# Side-chain replacements in a nanobody designed against dephospho-CoA kinase

Target, dephospho-CoA kinase: MKRIGLTGNIGCGKSTVAQMFRELGAYVLDADKLIHSFYRKGHPVYEEVVKTFGKGILDEEGNIDRKKLADIVFKDEEKLRKLEEITHRALYKEIEKITKNLSEDTLFILEASLLVEKGTYKNYDKLIVVYAPYEVCKERAIKRGMSEEDFERRWKKQMPIEEKVKYADYVIDNSGSIEETYKQVKKVYEELTRDP

Starting nanobody: QVQLVESGGGVVQPGRSLRLSCAASGFTGGDYSEGWYRQAPGKQRELVAYITSEDSTTRYADSVKGRFTISRDNSKNTMYLQMNSLKPEDTAVYYCARLEVGRKRRLYWGQGTQVTVSS

Folding the sequences together gives this model.
């Protein structure tokens, strides 16, 4: 089973590209959404995080308040590392569970924002980077309702896109039309599925 | 050996025009998106103009829209940036770049050409 990382900077259209791969037949797992689901009540990760960081991170309904948790770990690198250890261990366990139920012919794609920055891209056979210039990503994010300040804060957490492409085995340029993007995705999909 | 070489930079007065050229050589096969970037002293490199590989979709930084035009002449393997109504804030080193799309990616940069807009 080929295991592929799919990444890109905020506003690049990574999710659009992910959906194109799904429509072609790839199994695409959104790691950011999956990790978010681990914070629901009753999940083993929920229990471990609450035990580690205390009930002060909970909202009125007993759910993990992501703002409160983010504030705690932003101030303390050791606490951030601990949180990441808990969530990544659970993520990898869930990935193994899912992929055991997939055929060996399946093209598995993990979609995540920080694969390069965290070095986790090394766990995958190939890395796909979705490219768009900063100005294009900013325009798209603002049109979707993100404030300029929030966009800049999120962009600064990521490696500059021109540096990130140096890590890619494949680049998909999502700066133009959706049709131009799809042609690139189709070529990459065909290449990745041609050779066992 | 692949190479990108910029030319056409110089010193001009505000309101004047310059045309930058980027000659490409040694590139074989593949699909490339192309662009012009600039870097002023103490600032990060920023996009100026961009053209996609297949459909030739153009994108411009807000600060240059309506003043700058990117184009290419495939028969000469050359990309151009027409810069009209130049302003002092356009002063920078201008770089052309090529992004290989699809397969093994490569981002190629030229050496840069200085543009100085001053009275």
């Amino acid at each position: 089973m080929k295991r592929i990382g799919l990444t890109g900077n905020i506003g690049c259209g990574k999710s659009t590209v992910a959906q194109m791969f799904r429509e072609l037949g790839a199994y695409v797992l959104d790691a950011d959404k999956l990790i978010h689901s681990f914070y629901r009540k009753g999940h083993p990760v929920y229990e471990e995080v609450v035990k580690t960081f205390g009930k002060g991170i909970l909202d009125e309904e007993g759910n993990i308040d992501r703002k409160k948790l983010a504030d705690i770990v932003f101030k303390d690198e050791e606490k951030l590392r601990k949180l990441e250890e808990i969530t990544h261990r659970a993520l990898y366990k869930e990935i193994e569970k899912i992929t055991k139920n997939l055929s060996e012919d399946t093209l598995f794609i993990l979609e995540a924002s920080l694969l390069v920055e965290k070095g986790t891209y090394k766990n995958y056979d190939k890395l796909i980077v979705v490219y768009a210039p900063y100005e294009v990503c900013k325009e798209r994010a603002i049109k979707r309702g993100m404030s300029e300040e929030d966009f800049e804060r999120r962009w600064k957490k990521q490696m500059p896109i021109e540096e990130k492409v140096k890590y890619a085995d494949y680049v998909i340029d999502n700066s133009g039309s959706i049709e131009e993007t799809y042609k690139q995705v189709k070529k990459v999909y065909e290449e990745l599925t041609r050779d066992p | 050996q692949v190479q990108l070489v910029e030319s056409g930079g110089g010193v001009v007065q505000p309101g004047r025009s310059l045309r930058l050229s980027c000659a490409a050589s040694g590139f074989t096969g593949g699909d490339y998106s192309e662009g012009w970037y600039r870097q002023a002293p103490g600032k990060q490199r920023e996009l100026v103009a961009y053209i996609t590989s297949e459909d030739s979709t153009t994108r411009y930084a807000d600060s240059v829209k309506g003043r700058f035009t990117i184009s290419r002449d495939n028969s000469k393997n050359t990309m151009y940036l027409q810069m009209n109504s130049l302003k002092p804030e356009d002063t920078a080193v201008y770089y052309c770049a090529r992004l290989e799309v699809g397969r093994k990616r490569r981002l190629y940069w030229g050496q840069g050409t200085q543009v100085t807009v001053s009275s």

The target site centres on strand residues Tyr131, Tyr170, Val171 and Asp173, bordered by loops and by helices bearing Glu135, Glu162, Glu180 and Glu191. Numbering is sequential along each chain rather than by antibody convention.

All structures and outcomes are computed predictions, not measurements. Each step modifies the template, the best design so far.

## 1. D55H, R103K, R105W

The modelled complex suggests that D55H, R103K and R105W together loosen binding. In the template, Asp55 hydrogen-bonds to target Ser177, Arg103 forms a salt bridge with target Glu191, and Arg105 bonds to the backbone of target Ala168. The variant has no reliable pose, so which interaction suffers is unknown.

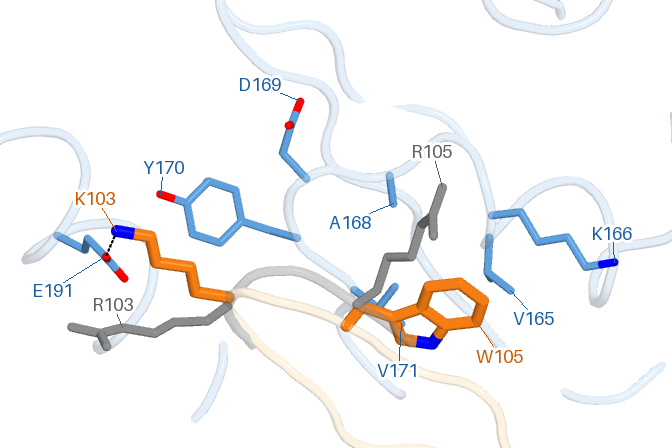
R105W and R103K near target Ala168, Tyr170 and Glu191, with old side chains gray, new ones orange and target residues blue. Only one of the repeated predictions is pictured each time, with dashes for its possible hydrogen bonds; a bond that most other predictions lack is treated as absent in the text.

## 2. G30D, E54S

The G30D, E54S variant may well bind far less tightly than the template, according to the prediction. Binder Gly30 has no steady contact, while Glu54 pairs with target Lys183. Losing glycine could restrict the CDR1 backbone, but the variant's placement is too uncertain to establish a cause.

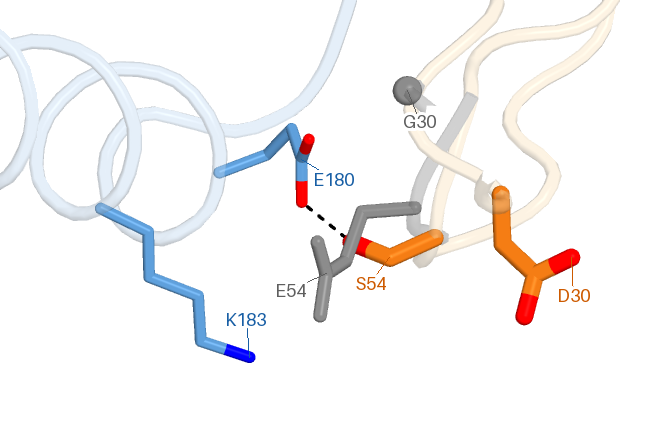
E54S and G30D, shown with target Glu180 and Lys183.

## 3. Y50E, D55H, G102V

For Y50E, D55H and G102V, the predicted call is far worse. Binder Tyr50 lies against target Tyr131, Pro133 and Ser175 and hydrogen-bonds to Asp173. Glutamate would remove the ring and bring negative charge beside that aspartate. This is a plausible cause, although the replacements are not separated and no dependable pose emerges.

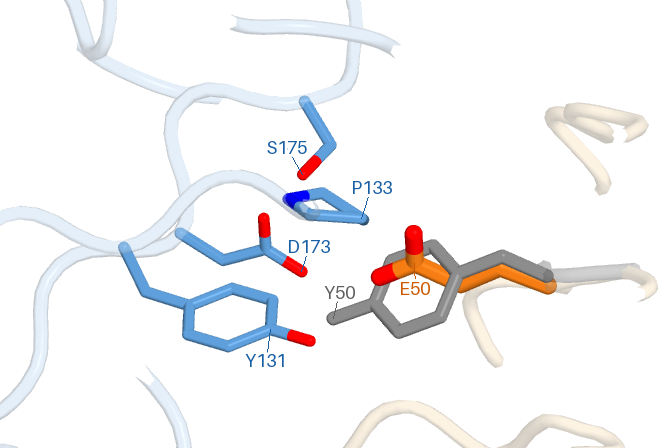
Y50E laid onto the template's pose, beside target Tyr131, Pro133 and Asp173.

## 4. Y50T, R59S

Modelling suggests that Y50T with R59S greatly loosens binding. Template Arg59 rests on target Val136 and bonds to the backbone of Ser175. Both new side chains are probably too short to reach their predecessors' partners, though the variant cannot be placed with confidence.

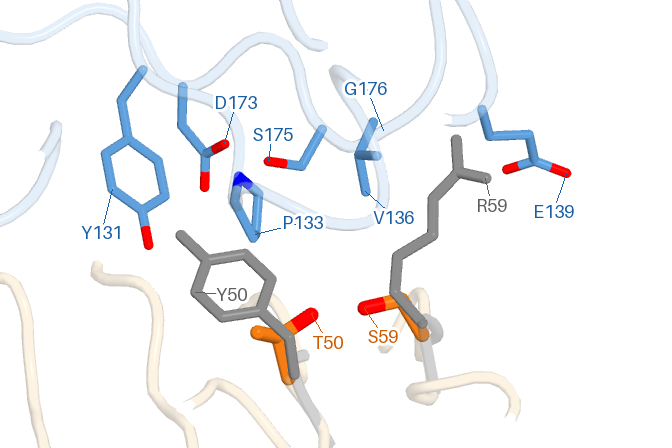
R59S and Y50T laid onto the template's pose, near target Tyr131, Val136 and Ser175.

## 5. E54N, D55E

The E54N, D55E variant is expected to bind less tightly than the template. Asparagine cannot keep the salt bridge to target Lys183, and the longer acid at position 55 retains a negative charge near target Glu180. With the new pose unresolved, the contacts do not settle the cause.

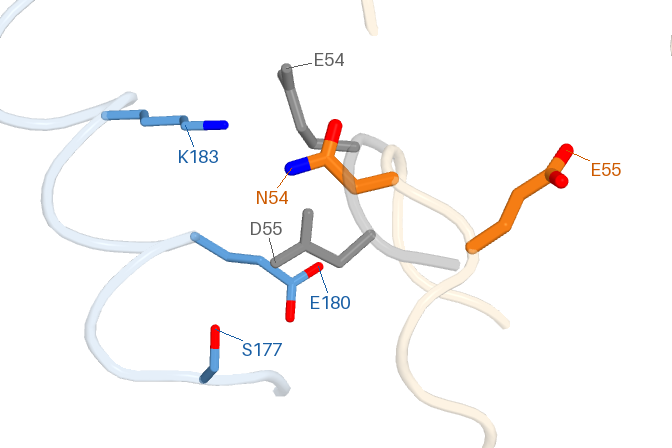
E54N and D55E near target Ser177, Glu180 and Lys183.

## 6. T52S, D55G, R103G

For T52S, D55G and R103G, the computed call is far worse. The replacements trim or remove side chains that meet target Ser175, Ser177 and Glu191, respectively. Lost contacts and more flexible loops may both contribute, but no clear pose is available to check.

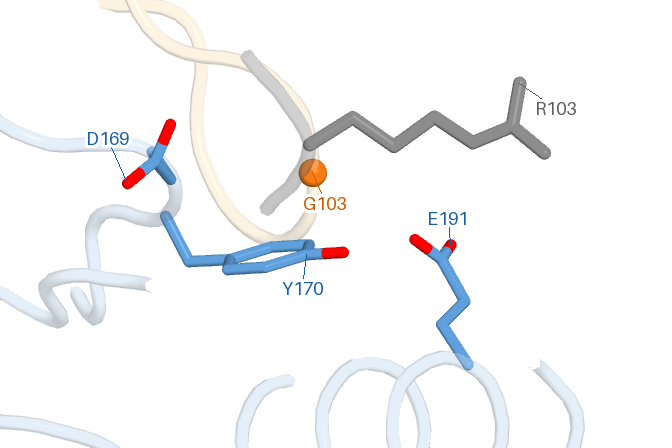
R103G near target Asp169, Tyr170 and Glu191.

## 7. E54S, S56I

The modelled complex suggests that E54S with S56I tightens binding, and this variant becomes the template. Binder Ser54 gives up the salt bridge to target Lys183 and hydrogen-bonds to Glu180. Ile56 leans on that same glutamate, whereas Ser56 has no steady contact. Nearby, binder Thr57 gains a hydrogen bond to target Glu180, while binder Ser53 and Asp55 lose bonds to Glu180 and Ser177, respectively.

Less charge repulsion and added packing plausibly explain the gain. Because E54S also appears in step 2, its companion replacements probably account for the opposite outcomes.

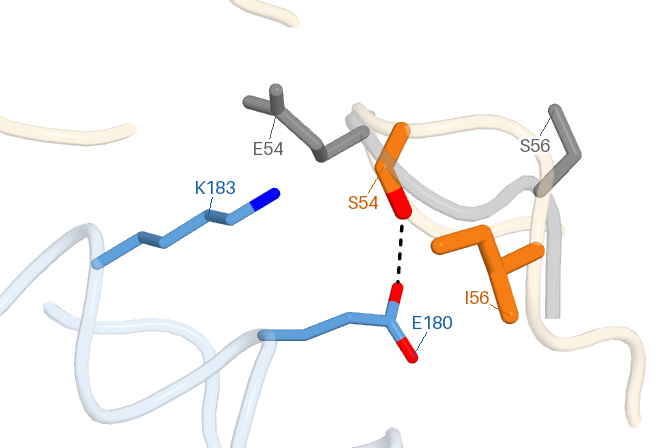
E54S and S56I beside target Glu180 and Lys183.

## 8. L99W, R105K

In the prediction, the L99W, R105K variant may well bind far less tightly than the new template. Binder Leu99 sits against target Tyr131, Val171 and Asp173, while Arg105 now only grazes the target. Tryptophan may be too bulky for leucine's place, an inference made without a trustworthy pose.

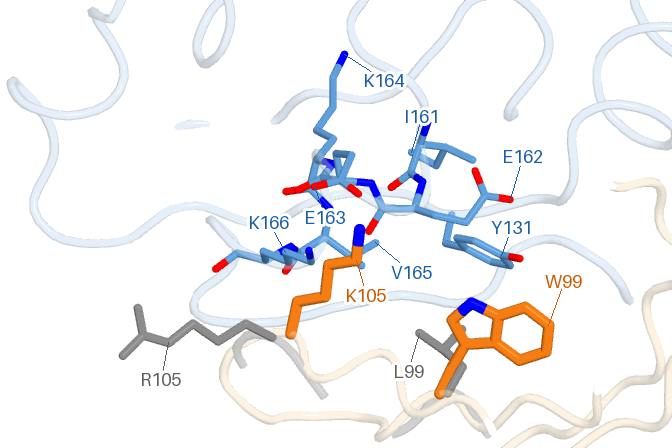
R105K and L99W laid onto the template's pose, near target Tyr131, Glu162 and Val165.

## 9. T52I, S54G, L107P

For T52I, S54G and L107P, the predicted call is far worse. Binder Thr52 and Ser54 hydrogen-bond to target Glu180, and Leu107 covers target Glu162 and Val165. Removing the hydroxyls probably costs those bonds, and proline may distort CDR3. The variant's position remains undetermined.

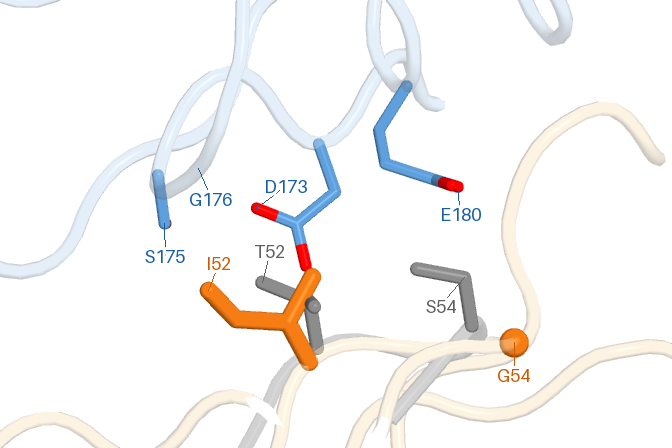
T52I and S54G near target Ser175 and Glu180.

## 10. T52H, V101M, R103Y

Modelling suggests that T52H, V101M and R103Y loosen binding sharply. Histidine may crowd the spot where binder Thr52 meets target Ser175 and Glu180, methionine lengthens the side chain facing target Gln184, and tyrosine cannot form a salt bridge with target Glu191. No reliable pose distinguishes these possibilities.

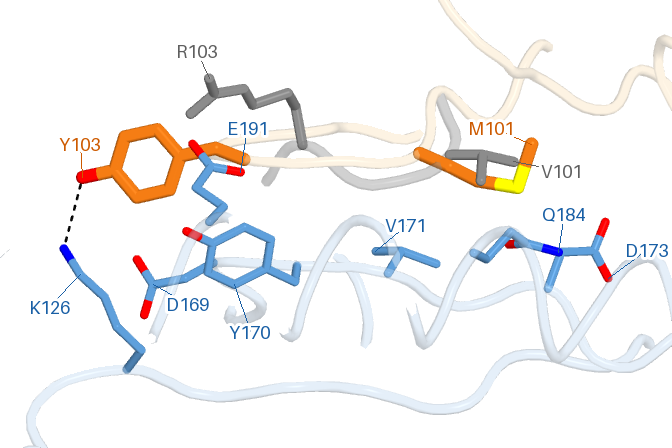
R103Y and V101M near target Tyr170, Gln184 and Glu191.

## 11. V101I, K104P, R105P

The V101I, K104P, R105P variant is predicted to bind far more tightly than the template, and all three replacements carry forward. Binder Ile101 contacts target Val171, whereas Val101 contacts Gln184. Pro105 settles against target Ala168, Asp169, Tyr170 and Val171, replacing arginine's glancing contact. Pro104 only brushes the surface and lacks Lys104's backbone hydrogen bond to target Asp169.

Binder Gly102 and Tyr37 also lose hydrogen bonds, to target Val171 and Tyr131. Closer packing and a stiffer CDR3 may outweigh these losses, though no single replacement can take the credit.

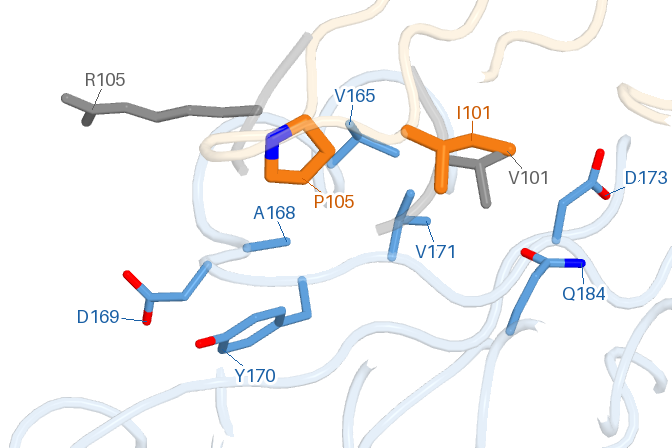
R105P and V101I near target Ala168, Tyr170, Val171 and Gln184.

## 12. S54D, L99E

For S54D and L99E, the computed call is far worse. Binder Ser54 bonds to target Glu180, and Leu99 touches target Tyr131, Val165 and Asp173. Each replacement would put an acid beside an acid, and Glu99 would also sacrifice hydrophobic packing. Repulsion is plausible, although the pose is uncertain.

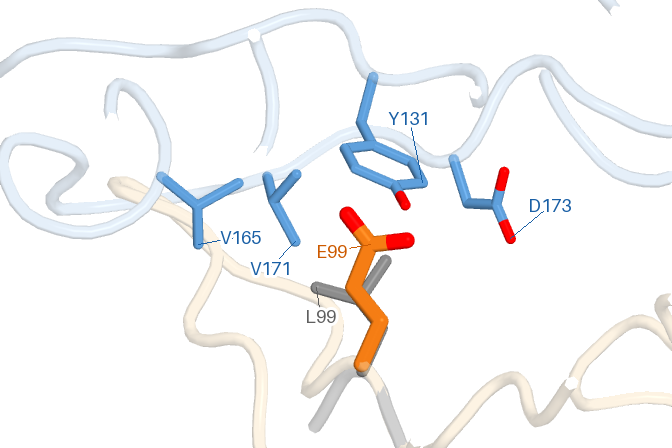
L99E laid onto the template's pose, among target Tyr131, Val165, Val171 and Asp173.

## 13. I56G, I101S, P105R

Modelling suggests that I56G, I101S and P105R greatly loosen binding. They remove the nonpolar side chains lying against target Glu180, Val171 and the Ala168 to Val171 stretch, respectively. No convincing pose results, but the outcome fits the packing interpretation of steps 7 and 11.

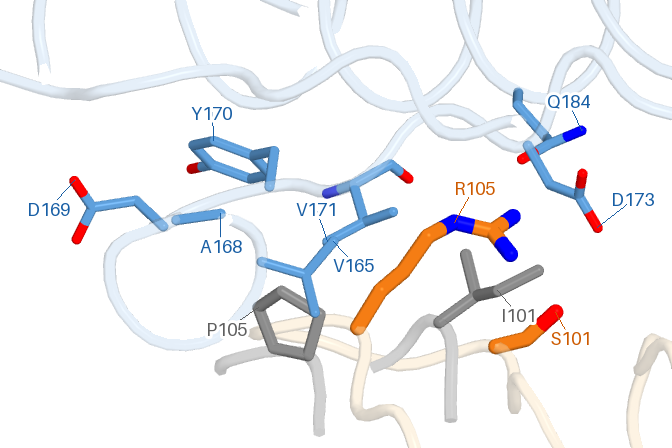
P105R and I101S near target Ala168, Tyr170 and Val171.

## 14. S33N, I56R

As modelled, the S33N, I56R variant may well bind far less tightly than the template. Binder Asn33 keeps serine's hydrogen bond to target Asp173, but Arg56 finds no steady partner, despite a charge that complements target Glu180. Isoleucine's packing on that glutamate disappears, as do the bonds to it from binder Thr52 and Thr57. These losses seem to outweigh hydrogen bonds regained with target Tyr131 and Ser177, although Asn33 may share responsibility.

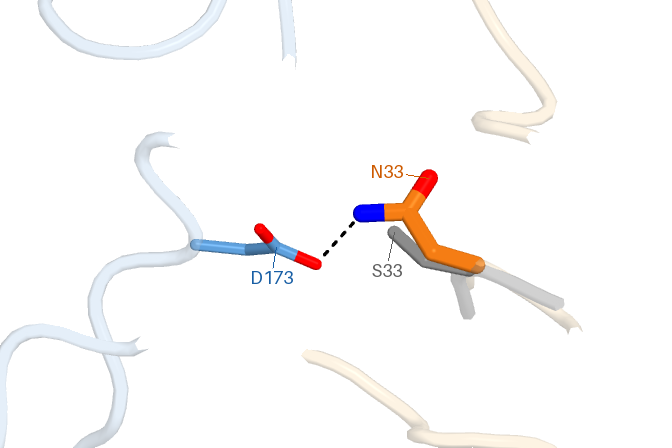
S33N beside target Asp173.

## 15. Y50W, R59K

For Y50W and R59K, the predicted call is worse. Binder Trp50 still meets target Tyr131 and Pro133 and hydrogen-bonds to Asp173 and Ser175, but lacks tyrosine's packing against the latter pair. Lys59 stays on target Val136 and loses arginine's bond to the Ser175 backbone. A poorer fit here may outweigh gains elsewhere, including a salt bridge from binder Lys65 to target Glu139.

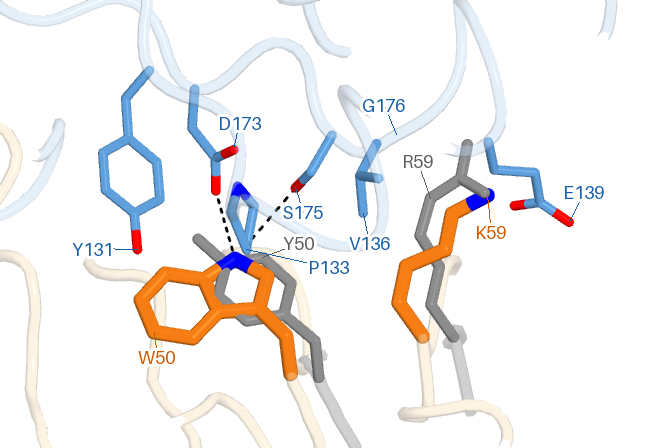
Y50W and R59K near target Tyr131, Val136, Asp173 and Ser175.

## Final design and target preferences

The best design comes from step 11. It carries E54S, S56I, V101I, K104P and R105P, has a confidently modelled interface, and is predicted to bind far better than the starting nanobody.

Final sequence: QVQLVESGGGVVQPGRSLRLSCAASGFTGGDYSEGWYRQAPGKQRELVAYITSSDITTRYADSVKGRFTISRDNSKNTMYLQMNSLKPEDTAVYYCARLEIGRPPRLYWGQGTQVTVSS

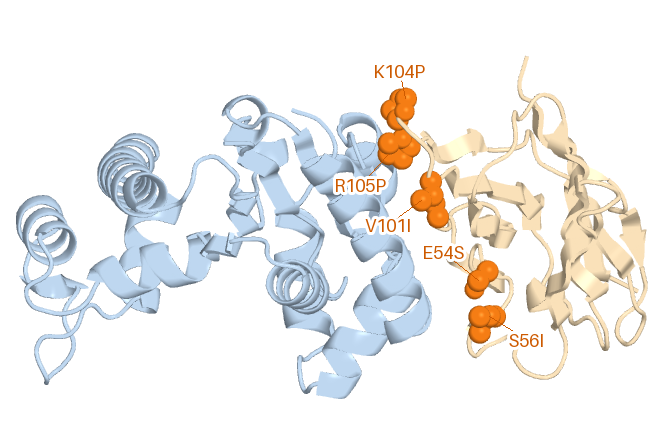
The final complex, with the target pale blue, the binder pale orange and side chains that differ from the start as orange spheres.

Since every step combines replacements, preferences at individual positions remain inferences. At the centre, the predictions favor binder Tyr50 and a medium-sized hydrophobic residue, Leu99, against target Tyr131 and Asp173. Around target Glu180, they favor small hydroxyl side chains at binder positions 52, 54 and 57, with nonpolar Ile56 alongside. Along target Ala168 to Val171, they favor a proline-containing CDR3 that packs through Ile101 and Pro105. Binder Arg59 and Arg103 remain at the edges, reaching the target's Ser175 backbone and Glu191.

The predictions disfavor variants that add acids beside target Asp173 or Glu180, enlarge the closely fitted binder residues 50, 52 and 99, or strip away the side chains that supply packing.